Target, an HMA domain-containing protein from Bacteroidota: METLKFKTNIKCGGCVAAVTPFLNGDEHVENWAVDLESADRVLKVETSHSPQEIQELIKKAGYVAEKIA

Starting nanobody, numbered sequentially along its chain: QVQLQESGGGLVQAGGSLRLSCAASERLDSILKMGWFRQAPGREREFLAQITIKFDITYYAESVKDRTTISRDNAKNTVYLEMNNLNADDTGIYFCAALDRSYKDSREPYQYWGQGTQVTVSS

Backbone model:
Amino acid sequence: METLKFKTNIKCGGCVAAVTPFLNGDEHVENWAVDLESADRVLKVETSHSPQEIQELIKKAGYVAEKIA
Amino acid sequence: QVQLQESGGGLVQAGGSLRLSCAASERLDSILKMGWFRQAPGREREFLAQITIKFDITYYAESVKDRTTISRDNAKNTVYLEMNNLNADDTGIYFCAALDRSYKDSREPYQYWGQGTQVTVSS
């Protein structure tokens, strides 16, 4: 179980609400939050998924996540 | 089941500050997020602030963002709300709320609520 960070285009509370069912519905996502105060709208995820699997999950929700190196 | 107990309310003069406490019956590391709300008479409950416990990510309602701070003390299983420059519109009952880590797939954003603490701002 690792904490991963992503830059995202999740810009507001409504955007967070839109991604919520995808992240909350995934059994391998233990915790997550979007830092709406950061310029990059950083998503932090506690998960056993790979970064690529999280990126695909966010894409299904209609947004973009890019792994932070 | 998480029980929440708010404290620190009371009468405050306009221009003053408040510092509310919300003690949880469980360790904070078993809680995903905690938040503060308030309700003035005749109005709907208003979101004020939230903290996601593990990540220490805070979110504030725009109307209070410039004068409000949410924080936590894990050793005391307690979350705090500080609000400065109070005015009469800040009068109301202030509620603490929590979402338990073991119950993340809830239809409600928060599952547990405190009884509330009254804050009254006098001019």
């Amino acid at each position: 179980m690792e904490t991963l960070k992503f830059k995202t285009n999740i810009k507001c509370g409504g955007c967070v609400a839109a991604v919520t069912p995808f992240l909350n519905g995934d059994e391998h996502v233990e915790n997550w939050a979007v830092d709406l105060e950061s310029a990059d709208r950083v998503l932090k995820v506690e998960t056993s998924h790979s970064p690529q699997e999280i990126q695909e999950l966010i894409k299904k929700a209609g947004y973009v996540a890019e792994k932070i190196a | 089941q998480v029980q929440l107990q708010e404290s620190g309310g009371g009468l405050v003069q306009a221009g003053g500050s408040l510092r509310l406490s919300c003690a949880a019956s469980e360790r904070l590391d078993s809680i995903l997020k905690m938040g503060w709300f308030r309700q003035a008479p005749g109005r709907e409950r208003e979101f004020l602030a939230q903290i996601t416990i593990k990540f220490d990510i805070t979110y504030y309602a725009e109307s209070v963002k410039d004068r409000t701070t949410i924080s936590r003390d894990n050793a005391k299983n307690t979350v705090y709300l500080e609000m400065n420059n109070l005015n009469a519109d800040d009068t109301g009952i202030y509620f603490c709320a929590a979402l338990d880590r073991s119950y993340k797939d809830s239809r409600e954003p928060y599952q547990y609520w405190g009884q509330g603490t009254q804050v009254t701002v006098s001019s």

The site lay on the target's strands around Asn31, Ala33, Lys44 and Glu46, beside a loop and a helical stretch running from Gly13 to Gly25. At the start, the binder's Leu32 in CDR1 rested on Asn31, while Thr52, Phe55 and Ile57 in CDR2 covered the strands. Its Lys54 and Arg101 formed salt bridges with the target's Glu46, and its Lys104 in CDR3 hydrogen-bonded to the target backbone at Asp26 and Val29. All structures and binding outcomes here were computed, and none came from an experiment.

## Candidate 1

With F55T and K104V, predicted binding was far weaker than for the starting design. The binder's Phe55 had lain against the target's Thr3, Asn31, Trp32, Ala33 and Lys44. Threonine offered much less surface, and valine could not supply Lys104's hydrogen bonds. No reliable pose emerged, and either loss could have been responsible.

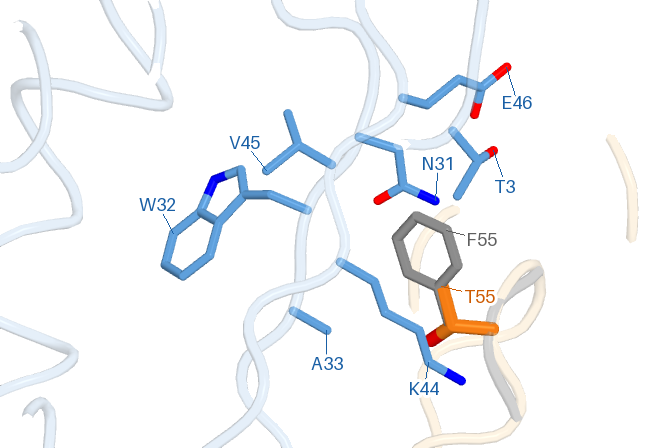
F55T overlaid on the earlier pose near the target's Asn31, Ala33 and Lys44, with the old side chain gray, the new orange and target residues blue. These views use one predicted model apiece and draw its polar contacts as dashes; some don't hold up in repeat predictions, and the text doesn't count them.

## Candidate 2

L32V was predicted to be tolerated, scoring level with the start. The shorter valine only grazed the target's Glu30 and Asn31, so leucine's packing on Asn31 apparently contributed little. The starting design remained the running best.

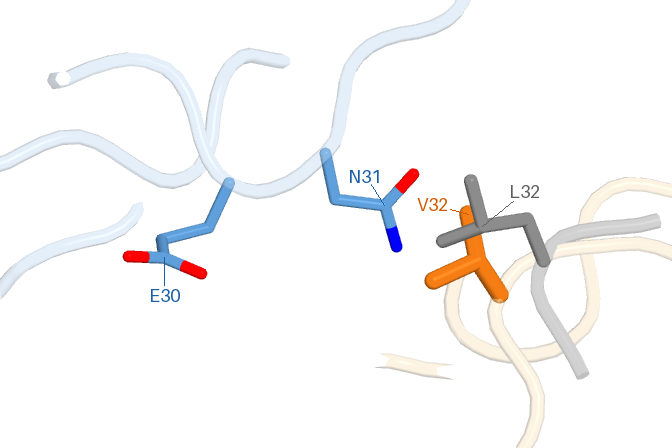
L32V beside the target's Glu30 and Asn31.

## Candidate 3

L32Q with I57D left predicted binding about the same and was not kept. In a shifted pose, the binder's Gln32 hydrogen-bonded to the target's Asn24 and Trp32 backbone. Its Asp57 formed a salt bridge with the target's Lys44 but sat near the like-charged Asp35, and its Arg101 lost the bridge to Glu46. Gains and costs may have cancelled.

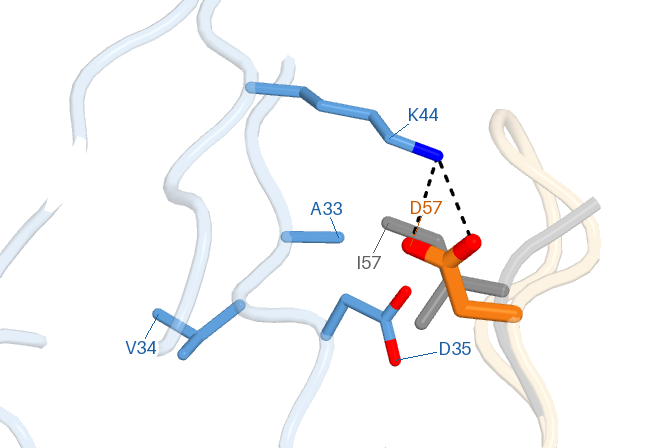
I57D with the target's Ala33, Val34, Asp35 and Lys44.

## Candidate 4

F55Y and R101W together scored about level with the running best and were set aside. The nanobody docked differently, with its Tyr55 against the target's Glu56, Lys59 and Lys60 and its Trp101 on Lys59. The tie therefore said little about whether tyrosine fitted the original site.

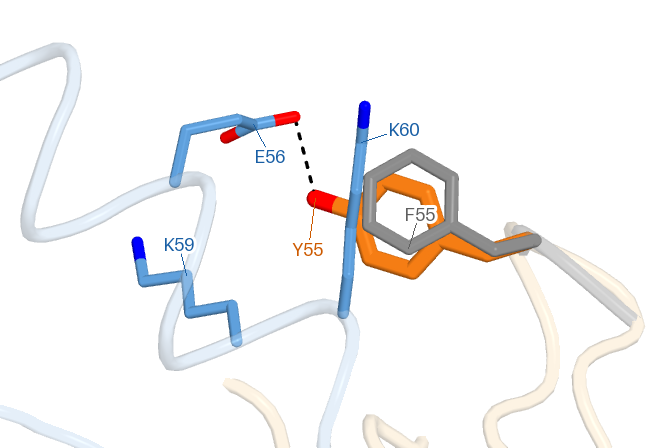
F55Y near the target's Glu56, Lys59 and Lys60, with the old binder overlaid on the new pose.

## Candidate 5

K104M was predicted to bind far more tightly and became the running best. In place of lysine's hydrogen bonds, methionine packed against the target's Pro21, Asn24 and Gly25, a helical surface that plausibly suited a flexible, uncharged chain.

The pose also shifted. The binder's Leu32, Lys54 and Tyr59 gained packing on the target's Trp32, Asn31 and Glu37 respectively, while its Ile57 left Ala33 and Val34 and its Arg101 left Glu46. The benefit may have owed as much to this resettling as to methionine's own contacts.

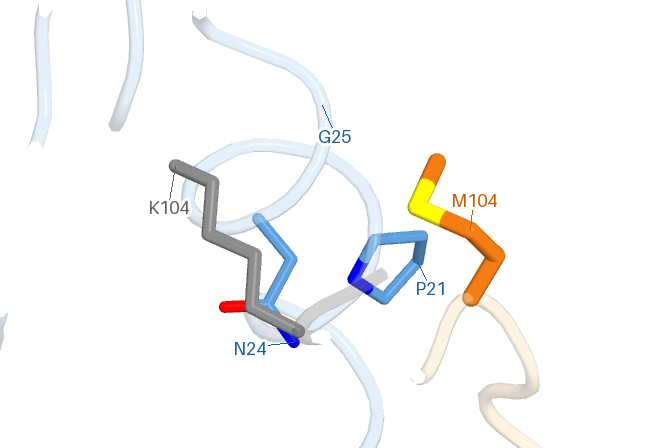
K104M near the target's Pro21, Asn24 and Gly25, with the old binder overlaid on the new pose.

## Candidate 6

The predicted effect of F55E with S106V was strongly negative, and no dependable complex was modelled. Glutamate put a charge where the binder's Phe55 had packed on the strands, while valine enlarged a serine that had rested on the target's Pro21. Their effects could not be separated.

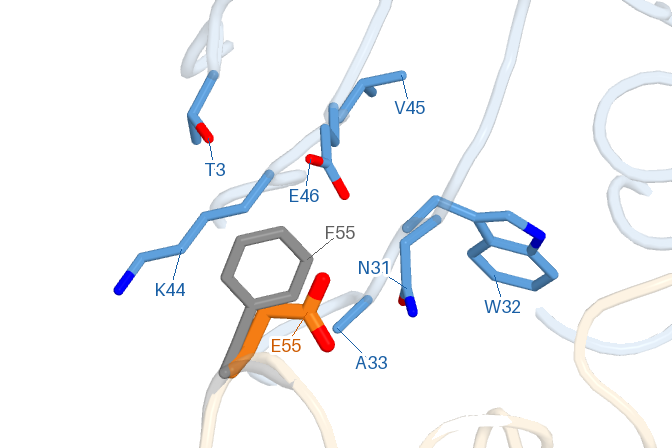
F55E overlaid on the earlier pose near the target's Thr3, Ala33, Lys44 and Glu46.

## Candidate 7

I57K with Y103Q scored far below the running best, without a trustworthy pose. The binder's Ile57 had packed on the target's Asp35 and Lys44, and a lysine there may have been repelled by Lys44. The binder's Tyr103 had bonded to the target's Asn24 through its backbone, which glutamine could in principle also do, though losing the ring may have mattered.

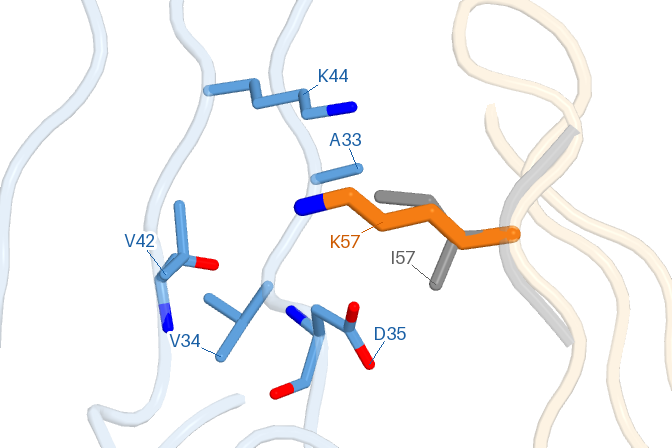
I57K overlaid on the earlier pose near the target's Asp35, Val42 and Lys44.

## Candidate 8

F55P and D100E were predicted to be highly damaging as a pair, leaving the pose unresolved. Proline removed the aromatic ring from the strands and may have distorted CDR2. Glutamate kept the charge of the binder's Asp100, whose backbone had bonded to the target's Asn24, but this milder change could not be ruled out.

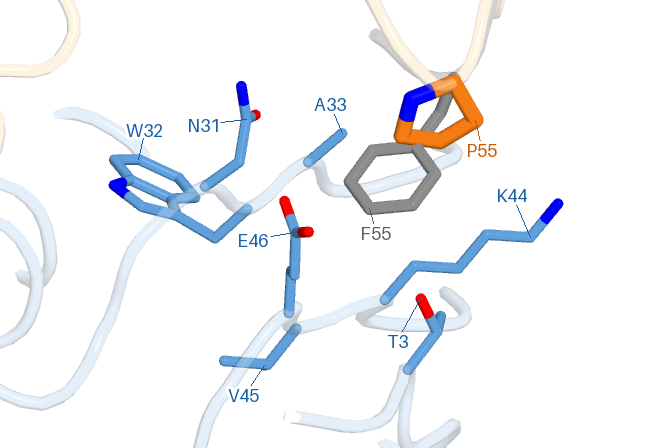
F55P overlaid on the earlier pose near the target's Asn31, Trp32 and Ala33.

## Candidate 9

Predicted binding was stronger with Y59H and P109L, and both were carried forward. The binder's His59 kept tyrosine's packing on the target's Leu36 and exchanged packing on Glu37 for a hydrogen bond. Its Leu109 reached the target's Gly13, where proline had made no lasting contact. Either the polar match or the added nonpolar cover could have helped.

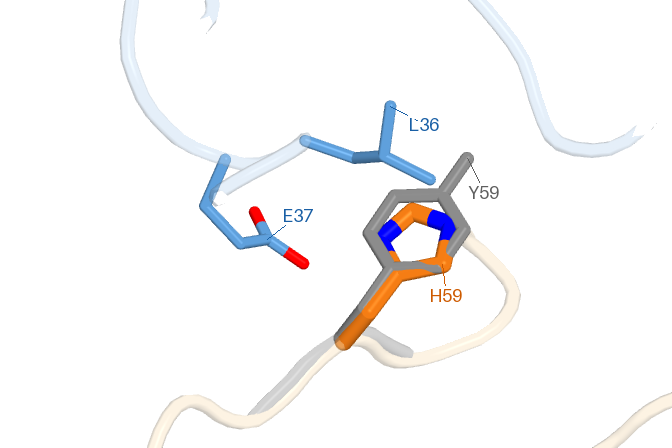
Y59H with the target's Leu36 and Glu37.

## Candidate 10

K33M with T52A was predicted to be advantageous and became the running best. Neither substitution added a contact of its own. The binder's Met33 lost lysine's faint touch on the target's Val16, and Ala52 only brushed the target's Ala33, on which threonine had packed.

Elsewhere, the binder's Tyr103 gained packing on the target's Thr20, and its Leu109 moved from Gly13 onto Val16 and Ala17. Removing a charge and some bulk may have let CDR3 settle better against the helix.

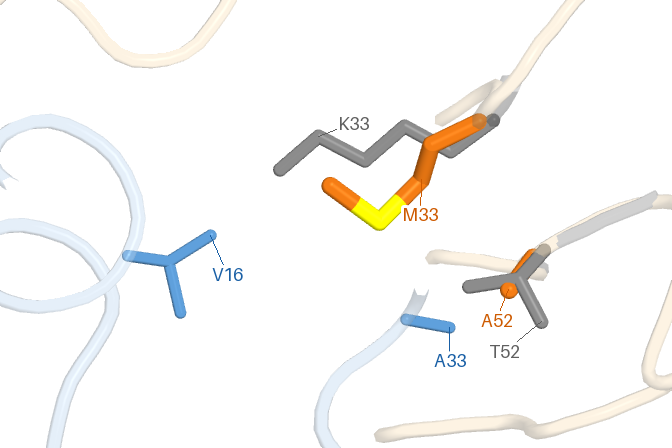
T52A and K33M with the target's Val16 and Ala33.

## Candidate 11

H59Y and M104K, both reversions, made little difference to predicted binding and were not adopted. The binder's Tyr59 again packed on the target's Leu36 and Glu37. Its Lys104 now lay along Asn24 and Gly25, without methionine's contact on Pro21, and its Tyr103 left Thr20. Methionine's earlier advantage thus seemed to depend on context, perhaps because the later substitutions now supported the pose.

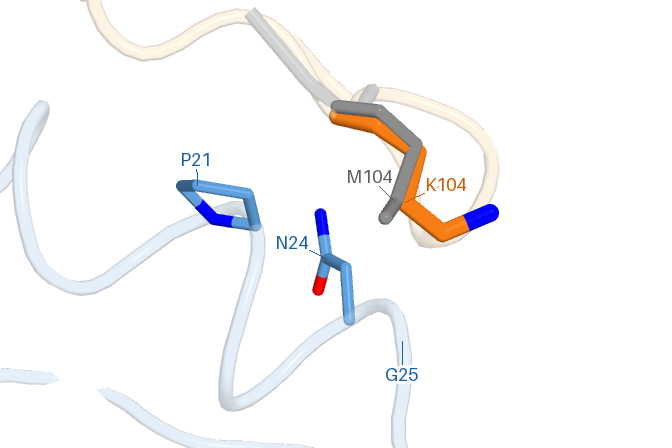
M104K with the target's Pro21, Asn24 and Gly25.

## Candidate 12

With T58N and L109S, the nanobody was predicted to bind more weakly. Its residue 58 was only marginally in touch with the target's Glu37 before and after. Ser109, however, merely skimmed Gly13 and Ala17, whereas leucine had packed on Val16 and Ala17. The lost nonpolar cover was the likelier cause.

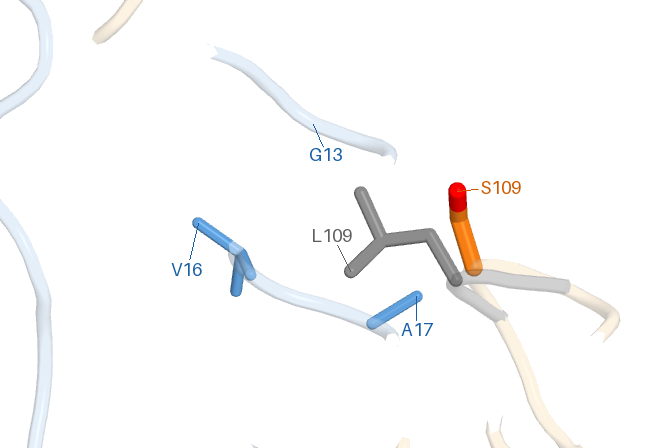
L109S with the target's Gly13, Val16 and Ala17.

## Candidate 13

L32Q with Y103F fell far below the running best in predicted binding. The binder's Gln32 made the same hydrogen bonds as in candidate 3, and its Phe103 kept the backbone bond to the target's Asn24 but left Thr20. Its Phe55 also lost the target's Thr3, and its Asp100 lost Asn24. Since glutamine had been tolerated in another pairing, the missing tyrosine hydroxyl was a suspect, though the background had changed too.

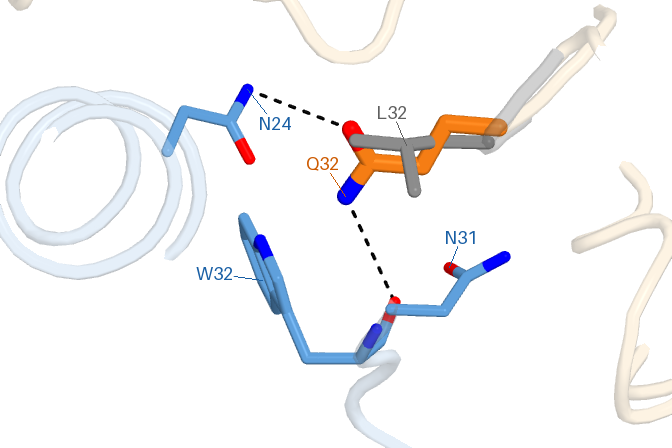
L32Q with the target's Asn24, Asn31 and Trp32.

## Candidate 14

The predicted effect of D100M and E108D was negative. The binder's Met100 preserved the backbone bond to the target's Asn24, and its residue 108 still only grazed Ala17, so direct contacts explained little. Nearby, its Arg101 traded a side-chain bond to Asn24 for a backbone one and its Tyr103 left Thr20, suggesting that CDR3 had been disturbed.

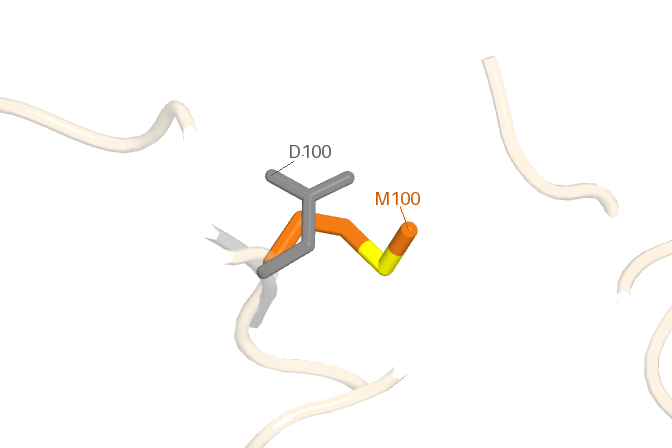
D100M, with no target residue close enough to be drawn.

## Candidate 15

F55Y with R101S was predicted to bind much more weakly, and no convincing pose was found. The binder's Arg101 had by now been hydrogen-bonding to the target's Asn24 and to the backbone at Asn24, Asp26 and Val29, a network that serine was probably too short to span. Tyrosine's extra hydroxyl may also have fitted poorly. As in candidate 4, changing both positions lost the established pose.

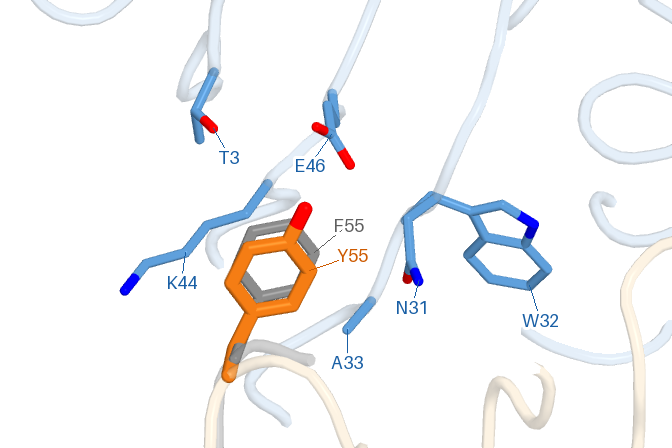
F55Y overlaid on the earlier pose near the target's Thr3, Ala33 and Lys44.

## Candidate 16

Predicted binding was far weaker for I57K with L109K, and the docking was uncertain. Judging from the earlier pose, one lysine would have approached the target's Lys44, and the other would have brought a charge to the nonpolar Val16 and Ala17. Both were plausible penalties, but neither was tested alone.

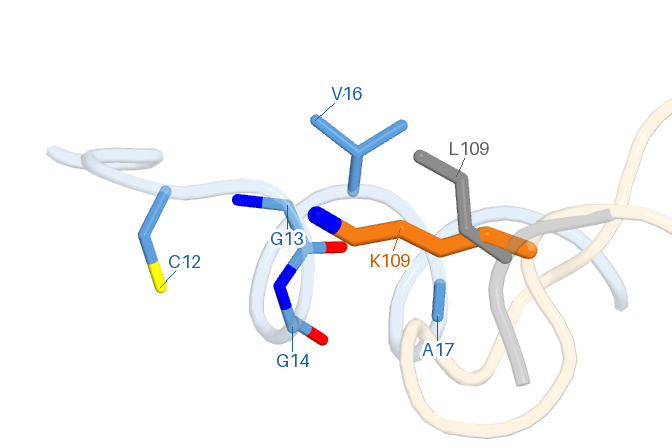
L109K overlaid on the earlier pose near the target's Gly13, Val16 and Ala17.

## Candidate 17

F55D was predicted to be severely damaging, with no reliable pose. Here the loss could be assigned to position 55 alone. A short, charged aspartate presumably could not replace the ring's broad packing on the strands, even with the target's Lys44 nearby.

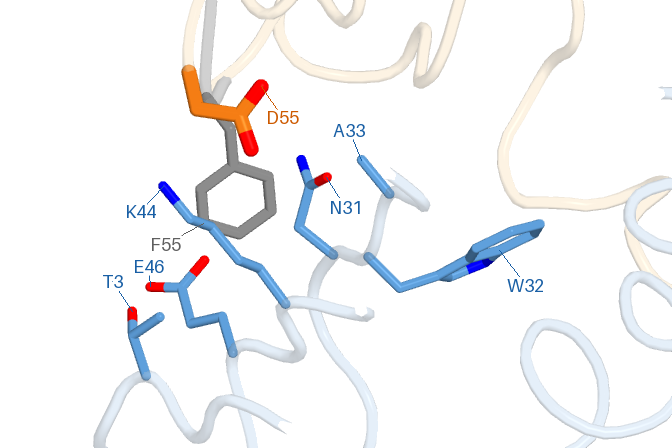
F55D overlaid on the earlier pose near the target's Asn31, Ala33, Lys44 and Glu46.

## The overall best

Candidate 10, carrying K33M, T52A, Y59H, K104M and P109L, was the overall best. It was predicted to bind far more tightly than the start, through a confidently modelled interface.

Its sequence: QVQLQESGGGLVQAGGSLRLSCAASERLDSILMMGWFRQAPGREREFLAQIAIKFDITHYAESVKDRTTISRDNAKNTVYLEMNNLNADDTGIYFCAALDRSYMDSRELYQYWGQGTQVTVSS

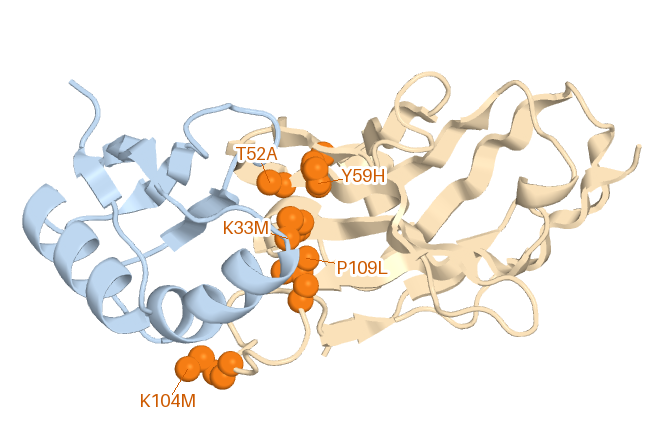
The final complex, with the target pale blue, the binder pale orange and side chains that differ from the start as orange spheres.

On the target's strands, the predictions favored phenylalanine at binder position 55, since no candidate that replaced it held the pose. Around it, the binder's Leu32 and Ile57 supplied packing and its Lys54 paired with the target's Glu46. The target's Glu37 was met by the binder's His59, Tyr60 backbone and Lys65, although tyrosine at 59 also appeared acceptable.

On the helical side, the predictions favored a long hydrogen-bond donor at binder position 101 and a CDR3 shape that presented the backbone of Asp100 and Tyr103 to the target's Asn24. They also favored nonpolar cover, with leucine at 109 over the target's Val16 and Ala17, tyrosine at 103 over Thr20 and, less strictly, methionine at 104 over Pro21. Methionine at 33 and alanine at 52 helped as a pair, apparently indirectly.

The clearest thing to avoid was aspartate at binder position 55. Paired substitutions also argued, less firmly, against other replacements there, lysine at 57, serine at 101, loss of tyrosine at 103, and small polar or charged side chains at 109.